# Designing a minibinder for a bacterial sterol-binding domain

How does a small helical protein hold on to a surface made mostly of nonpolar side chains? This site on a bacterial sterol-binding domain protein is rich in methionine and phenylalanine, with scattered hydroxyls and backbone groups available for hydrogen bonding. A binder has to cover the oily parts without stranding polar groups away from water.

Target sequence: MNIPNNISIKELLTEYSPKMAQELLADSGKAAELDGTQFKLVVDVDGDKYSYQVTNGKEFDVQEADLDSAQARVMISKEDLEKMIATSNLDMLLGIQNDLSRAKYEALSRVKGCMVAELENDDGSKFTIRAVLNETEAPTATFKMKTTDSAALVRKETSPVTLFMGGQMKIEGDMAFAMSTQPLFT

Starting binder, 68 residues: MTLDEKAKDYVEQMTFFGGDIEEWEKNYDKALENALKFYGITDPADRAEAKRLFREHYDKAKAEEENA

Here is the predicted structure of the unmutated complex.
């Protein structure tokens, strides 16, 4: 399924992204291994909350509401998200729900802190995506890369080690925390 | 951080992102130069020593990976 570039934030977050995540999980063949799990995600667009609960890898509950707790709280400005939609640059924002597996669920449950993706566009502007993991805002690490490299990373067309060694991905902040996030990239 | 600690730190970051030895070898020269830039190592004597230390830590990581 392709996401149109002329839709609203509400259409993206309540219709297209949950349907895409469901289809990708089904196509991956990994839904069954998620039996007994409940994945909780909140997307926060300048304070407007959209919540996702995935039960047993099969039951997707999507609401325009907050959750008391979530494995990830993904925060983005309205301005950045509108530009991401218009330019079809949604890979990194949707990366968590689009790559569910038992291993990722378990790795995510053990990581506590804030990951920041700072993505540089060809025009010199930047996207900033913050992910607060397991309700823990510190420590923080910032991963800096080009938007196109972030898309290639999410699509498995490159690797974290290649981007890091090549200088395309730079890490700032708490390095011990940054290193603890490695299981999320596999 | 000492030069040794900087070299060790960079190699540890490399190994935490995974990959295999072929991928590390392909990117070695870029990684070395990026490490020198990242830690602001500009003095010629310091750069020579850092390169030697980077090789030492890299070879150790490579040997450990080959035994895994």
């Amino acid at each position: 399924m392709n996401i149109p570039n002329n839709i609203s934030i509400k259409e993206l977050l309540t219709e297209y992204s949950p349907k895409m995540a469901q289809e990708l999980l089904a196509d991956s063949g990994k839904a069954a291994e998620l039996d007994g799990t409940q994945f909780k995600l909140v997307v926060d667009v300048d304070g407007d909350k959209y919540s996702y609960q995935v039960t047993n890898g099969k039951e997707f509950d999507v609401q325009e509401a907050d959750l008391d707790s979530a494995q990830a709280r993904v925060m983005i400005s309205k301005e950045d998200l509108e530009k991401m939609i218009a330019t079809s640059n949604l890979d990194m924002l949707l990366g968590i729900q689009n790559d569910l597996s038992r291993a990722k669920y378990e790795a995510l449950s053990r990581v506590k802190g804030c990951m920041v993706a700072e993505l540089e566009n060809d025009d010199g502007s930047k996207f900033t995506i913050r992910a607060v993991l397991n309700e823990t805002e510190a420590p923080t690490a910032t991963f800096k890369m080009k938007t196109t490299d972030s898309a290639a990373l999410v699509r498995k067309e490159t690797s974290p080690v290649t981007l890091f060694m090549g200088g395309q991905m730079k890490i700032e902040g708490d390095m011990a925390f940054a290193m603890s996030t490695q299981p999320l990239f596999t | 951080m000492t030069l040794d600690e900087k070299a060790k730190d960079y190699v540890e970051q490399m190994t935490f992102f995974g990959g295999d030895i072929e991928e590390w070898e392909k990117n070695y020269d870029k990684a070395l130069e990026n490490a020198l830039k990242f830690y602001g190592i500009t003095d010629p004597a310091d750069r020579a020593e850092a390169k030697r230390l980077f090789r030492e830590h890299y070879d150790k990581a490579k040997a450990e990976e080959e035994n895994a």

All structures and binding effects described here are computed, and none has been measured.

The starting binder uses two helices. From helix 1, Tyr10, Gln13 and Met14 gather around target Phe164, Phe16 meets target Met179, and Phe17 lies in a nonpolar patch. Helix 2 runs along target residues Ser159 to Gly166. Each variant is made from the current lead, the best design so far, and compared with it. Mutations always refer to the binder.

## Helices 2 and 3

Does Asn27His with Tyr28Phe strengthen predicted binding? Both positions lie in helix 2, where Asn27 rests against target Met165 and Tyr28 only grazes it. No, predicted binding gets much weaker, and the variant finds no reliable position on the target. Histidine may fit poorly beside Met165, or the tyrosine hydroxyl may support the binder's fold, but the two effects cannot be separated.

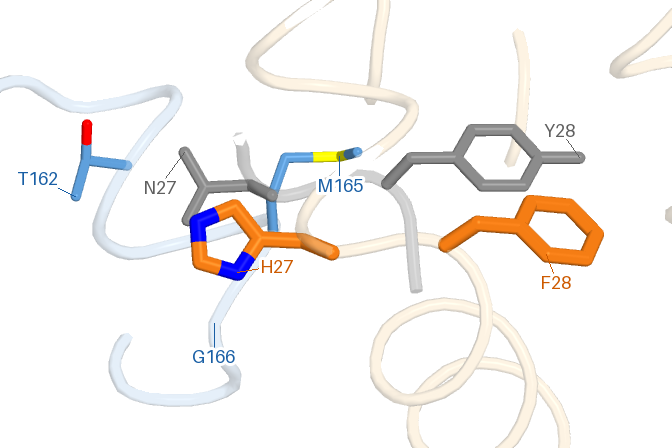
Asn27His and Tyr28Phe near target Thr162, Met165 and Gly166, with old side chains in gray, new ones in orange and target residues in blue. Only one of the repeated predictions is pictured each time, with dashes for its possible hydrogen bonds; the text counts only contacts that most of the models share.

Does Glu65Lys make a better or a worse binder? Glu65, in helix 3, has no lasting contact with the target. The prediction is a better binder, and this variant becomes the current lead. Lys65 also stays off the target, so contacts do not explain the gain. Reversing a charge near the glutamate-rich tail might ease repulsion within the binder.

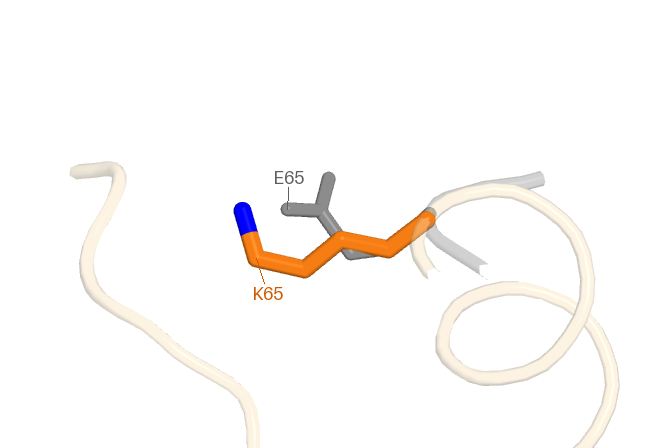
Glu65Lys, with no target residue close enough to draw.

## Around target Phe164 and Met165

How does Phe17Ile fare against the current lead? Phe17, in helix 1, nestles among target Pro160, Val161, Phe164, Met169 and Ile171. The variant is predicted to fare worse. Ile17 keeps most of these neighbours but loses Met169. Its backbone hydrogen-bonds to target Gln182, and binder Tyr10 regains a bond to the target Phe164 backbone that the starting design had, yet these do not compensate. A side chain that branches so near the backbone probably fills the patch less well.

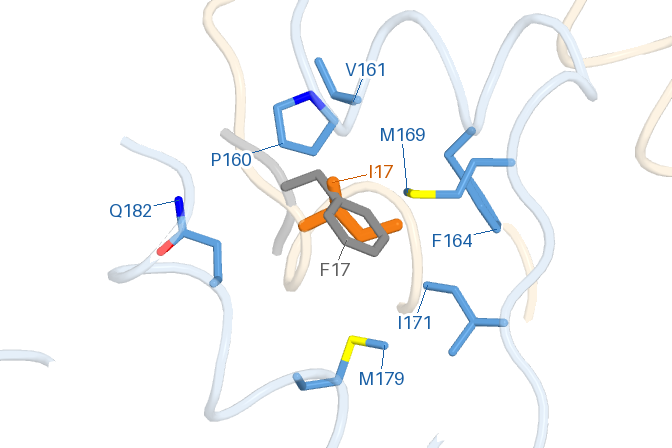
Phe17Ile among target Pro160, Val161, Phe164, Met169, Ile171 and Gln182.

Is Phe17Lys harmful or helpful to the complex? It replaces the same ring, in the same nonpolar patch, with a flexible, positively charged chain. It is predicted to be very harmful, and no dependable binding arrangement emerges. The likely cost is taking a charge out of water where no acidic partner awaits it.

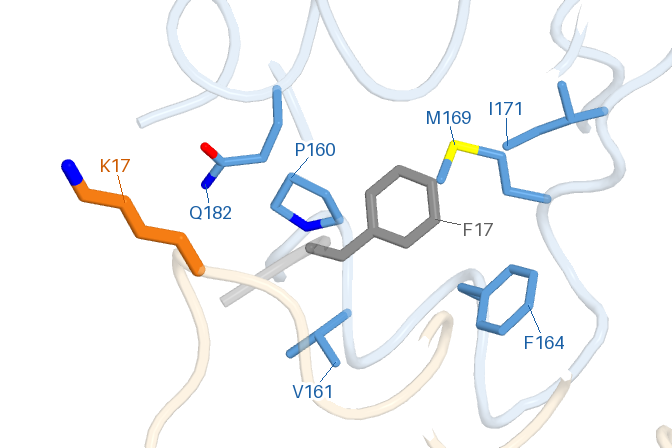
Phe17Lys, overlaid on the earlier design's pose, near target Pro160, Val161, Phe164, Met169 and Ile171.

Is there any binding benefit from Met14Ala with Glu23Ala? Met14, in helix 1, lies against target Phe164 and Met165. Glu23, in helix 2, hydrogen-bonds to target Ser159 and Thr162 and touches Val161. There is none: the pair is a large predicted liability, leaving the binder's placement uncertain. Alanine can supply neither methionine's reach nor glutamate's hydrogen bonds, so either loss, or both, could be responsible.

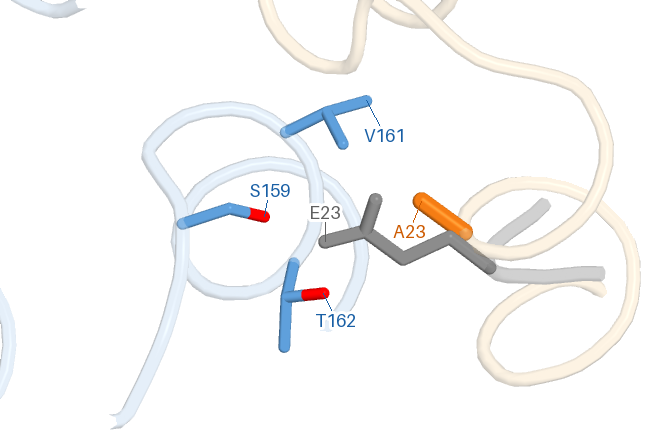
Glu23Ala, overlaid on the earlier design's pose, beside target Ser159, Val161 and Thr162.

What does Phe38Ile do to binding? Phe38 sits in helix 2 without a persistent target contact. The mutation improves predicted binding and joins Glu65Lys in the current lead. Ile38 does not engage the target either, but binder Asn34 now hydrogen-bonds to the backbone of target Phe164 and releases that of Met165. The smaller side chain may let helix 2 settle differently, an indirect effect that the contacts only hint at.

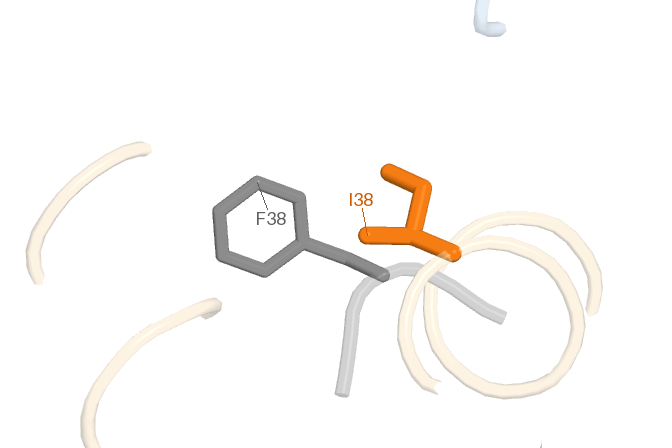
Phe38Ile, with no target residue near enough to show.

Does Phe17Tyr with Asn27Gln strengthen binding? Phe17 occupies the nonpolar patch, while Asn27 in the current lead touches target Met165 and hydrogen-bonds to Thr162. No, predicted binding gets far weaker, with no trustworthy model of the complex. Tyrosine adds a hydroxyl in oily surroundings, and glutamine moves the amide one carbon farther out. Either could upset the fit.

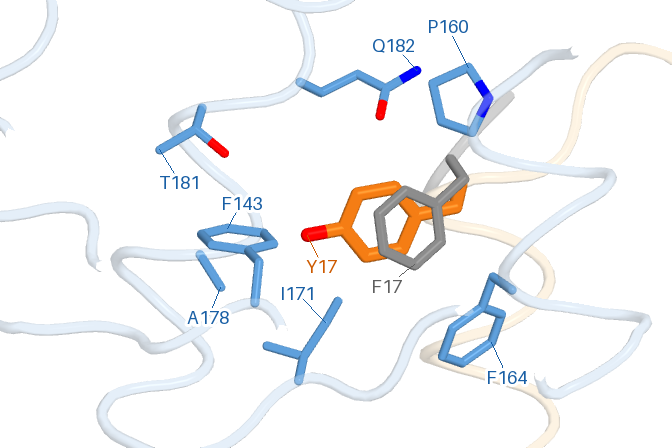
Phe17Tyr near target Phe143, Pro160, Phe164, Ile171, Ala178, Thr181 and Gln182.

Does Phe17Lys make a better or a worse binder now that Ile38 is present? The ring being replaced still contacts target Pro160, Val161, Phe164, Met169 and Ile171. The prediction is a much worse binder, again without a settled position. The change in helix 2 apparently does nothing to make this patch hospitable to lysine.

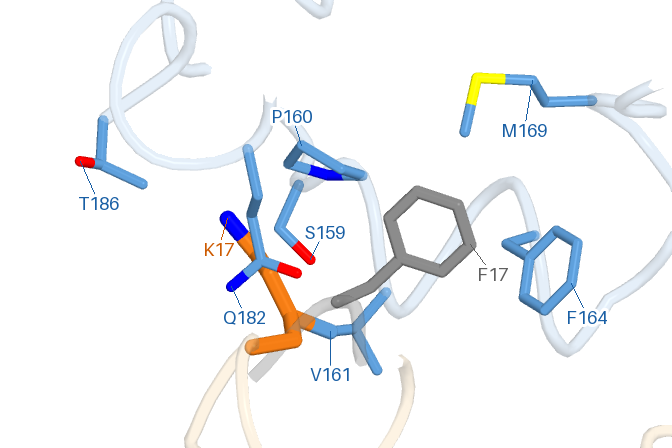
Phe17Lys near target Pro160, Val161, Phe164, Met169 and Gln182.

How does Trp24Tyr with Asn34Trp fare? In helix 2, Trp24 brushes target Val161 and Met165, and Asn34 hydrogen-bonds to the target Phe164 backbone. The variant is predicted to fare far worse, and it cannot be placed with confidence. A bulky ring at 34 may crowd the spot where a small amide meets the target's main chain, though the smaller ring at 24 could also contribute.

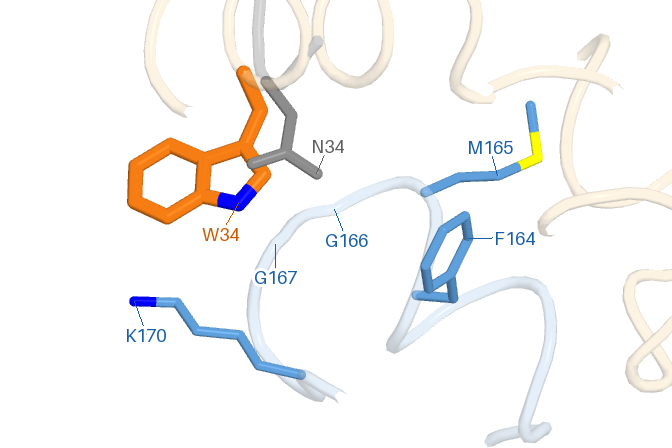
Asn34Trp, overlaid on the earlier design's pose, near target Phe164, Met165, Gly166, Gly167 and Lys170.

Is Phe17Glu harmful or helpful? This puts a negative charge where the ring meets target Phe164 and its nonpolar neighbours. It is predicted to be very harmful. Glu17 still touches Val161, Phe164 and Ile171 but loses Pro160 and Met169. It covers less of the patch, and its carboxylate probably pays heavily for leaving water.

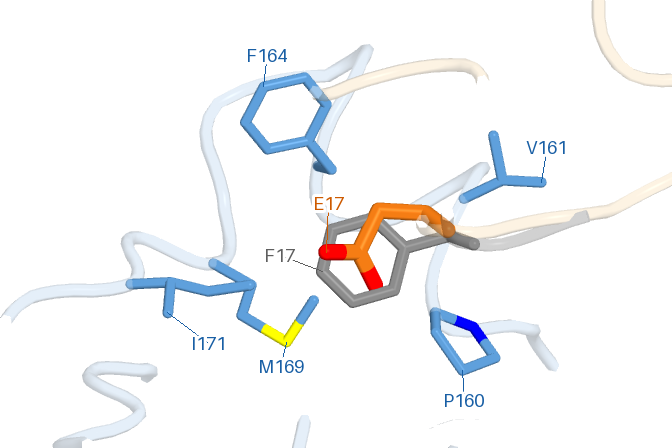
Phe17Glu among target Pro160, Val161, Phe164, Met169 and Ile171.

Is there any binding benefit from Phe17Arg? Here a long chain with a flat, positively charged tip replaces the ring in that patch. There is none; it is a predicted liability, though a milder one than lysine or glutamate. Arg17 keeps Pro160, Val161, Phe164 and Ile171 and forms a backbone hydrogen bond to target Gln182. It loses Met169, and binder Gln13 loses target Met175. Arginine's flat tip may partly imitate a ring while its charge remains a burden.

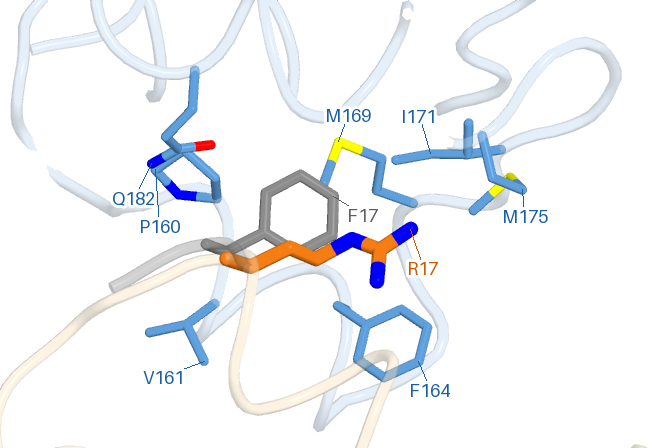
Phe17Arg among target Pro160, Val161, Phe164, Met169, Ile171, Met175 and Gln182.

## Helix 1 and the binder's outer surface

What does Lys26Arg do to binding? Lys26, in helix 2, makes no sustained contact with the target. It has essentially no predicted effect, and the current lead keeps lysine. Arg26 likewise stays clear, as might be expected when one positive side chain replaces another outside the interface.

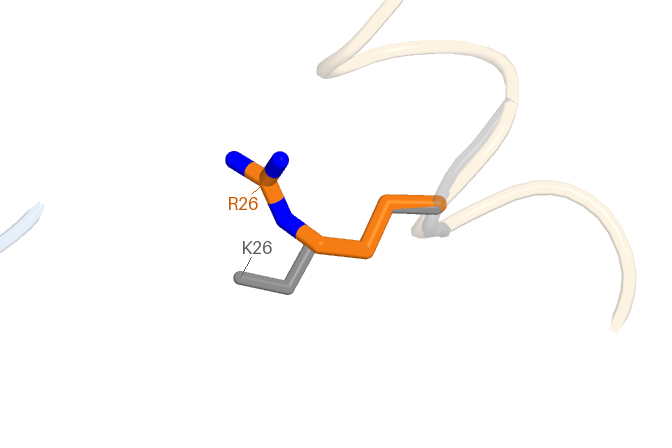
Lys26Arg, with no target residue within drawing range.

Does Phe16Tyr strengthen binding? Phe16, in helix 1, leans on target Met179 and Gln182. No, predicted binding stays about the same, and the mutation is not kept. Tyr16 retains Met179 but loses Gln182. This position may be open enough for the added hydroxyl to remain in water.

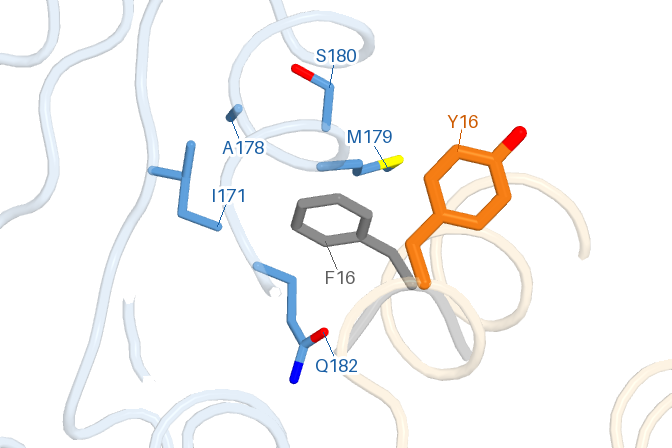
Phe16Tyr near target Ile171, Ala178, Met179, Ser180 and Gln182.

Does Asp9Leu with Phe17Leu make a better or a worse binder? Both lie in helix 1: Asp9 has no stable target contact, and Phe17 spans the patch from target Pro160 to Ile171. The prediction is a better binder, and both mutations enter the current lead. Leu9 reaches target Met175, while Leu17 keeps all of the ring's partners and adds Phe185. Binder Glu12 now meets target Met179, and Phe16 gains Ile171 and Phe185, although Asn27 gives up its hydrogen bond to Thr162. Helix 1 seems to seat itself against a broader nonpolar surface, but neither leucine can be credited alone.

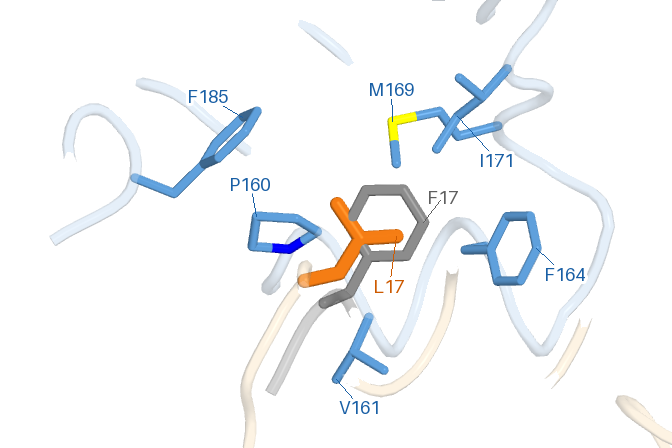
Phe17Leu among target Pro160, Val161, Phe164, Met169, Ile171 and Phe185.

How does Leu17Tyr fare against the current lead? Leu17 touches target Pro160, Val161, Phe164, Met169, Ile171 and Phe185. The variant is predicted to fare far worse. Tyr17 keeps these partners except Phe185. Along the helix, binder Leu9 and Gln13 lose target Met175, and Glu12 loses Met179. The longer, hydroxyl-tipped ring probably pushes helix 1 out of its seat, so an apparently similar local fit has costs farther away.

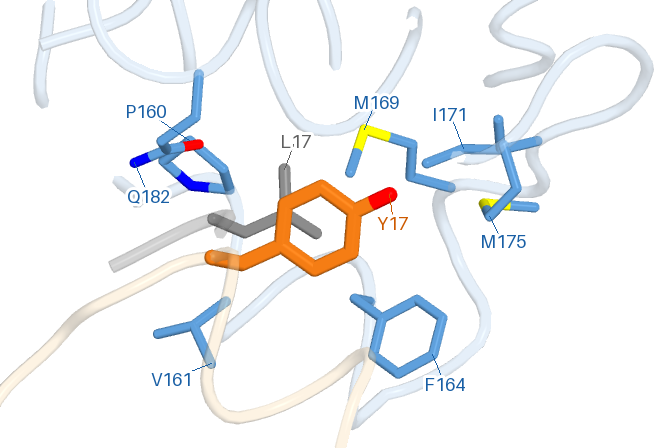
Leu17Tyr among target Pro160, Val161, Phe164, Met169, Ile171, Met175 and Gln182.

Is Ala48Glu harmful or helpful? Ala48, in helix 3, has no regular contact with the target. The mutation is neither, being roughly neutral in the prediction, and it is not carried forward. Glu48 also stays off the target, and its charge is presumably accommodated by water.

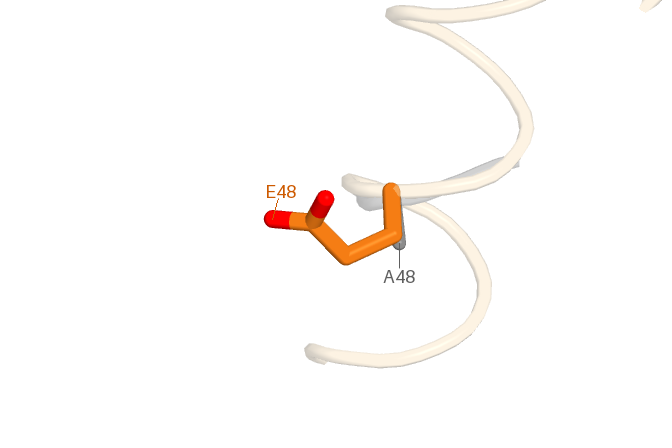
Ala48Glu, with no target residue close enough to appear.

## The complete interface

The best design overall carries Asp9Leu, Phe17Leu, Phe38Ile and Glu65Lys. It is predicted to bind far better than the starting binder, and its interface is modelled with confidence.

Final binder: MTLDEKAKLYVEQMTFLGGDIEEWEKNYDKALENALKIYGITDPADRAEAKRLFREHYDKAKAEKENA

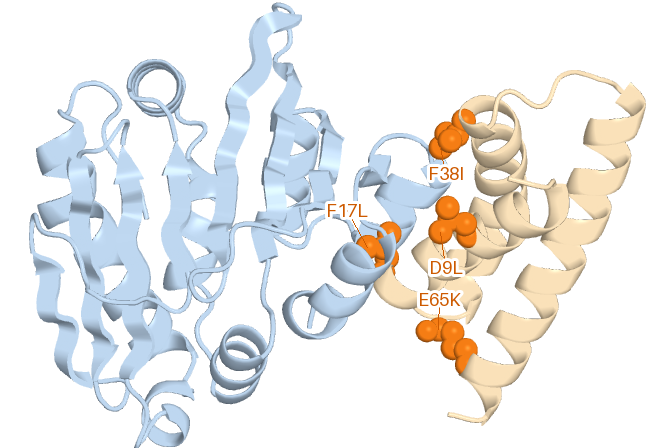
The whole final complex, with the target in pale blue, the binder in pale orange and side chains that differ from the start as orange spheres.

## What this target wants from a binder

The predictions favor a purely nonpolar side chain at binder position 17, able to cover target Pro160, Val161, Phe164, Met169 and Ile171. Phenylalanine serves, and leucine, paired with Leu9 against target Met175, does better. Charged residues, tyrosine and isoleucine all lower predicted binding here.

Around that centre, the favored design keeps Tyr10, Gln13 and Met14 against target Phe164, and an aromatic ring at 16 against Met179. Tyrosine is tolerated at 16 in the one background tested.

On helix 2, the predictions favor retaining Glu23 for hydrogen bonds to target Ser159 and Thr162, Trp24 and Asn27 beside Met165, and the small amide of Asn34 at the Phe164 backbone. Ala31 also makes a main-chain hydrogen bond with Met165. Trimming Met14 and Glu23 or enlarging Asn27 or Asn34 is best avoided, though this evidence comes only from paired mutations.

Away from the interface, the predictions favor Ile38 and Lys65 for reasons that remain uncertain, and are indifferent to the changes tried at 26 and 48. Above all, they favor broad nonpolar contact along helix 1, with charges and hydroxyls kept out of the central patch.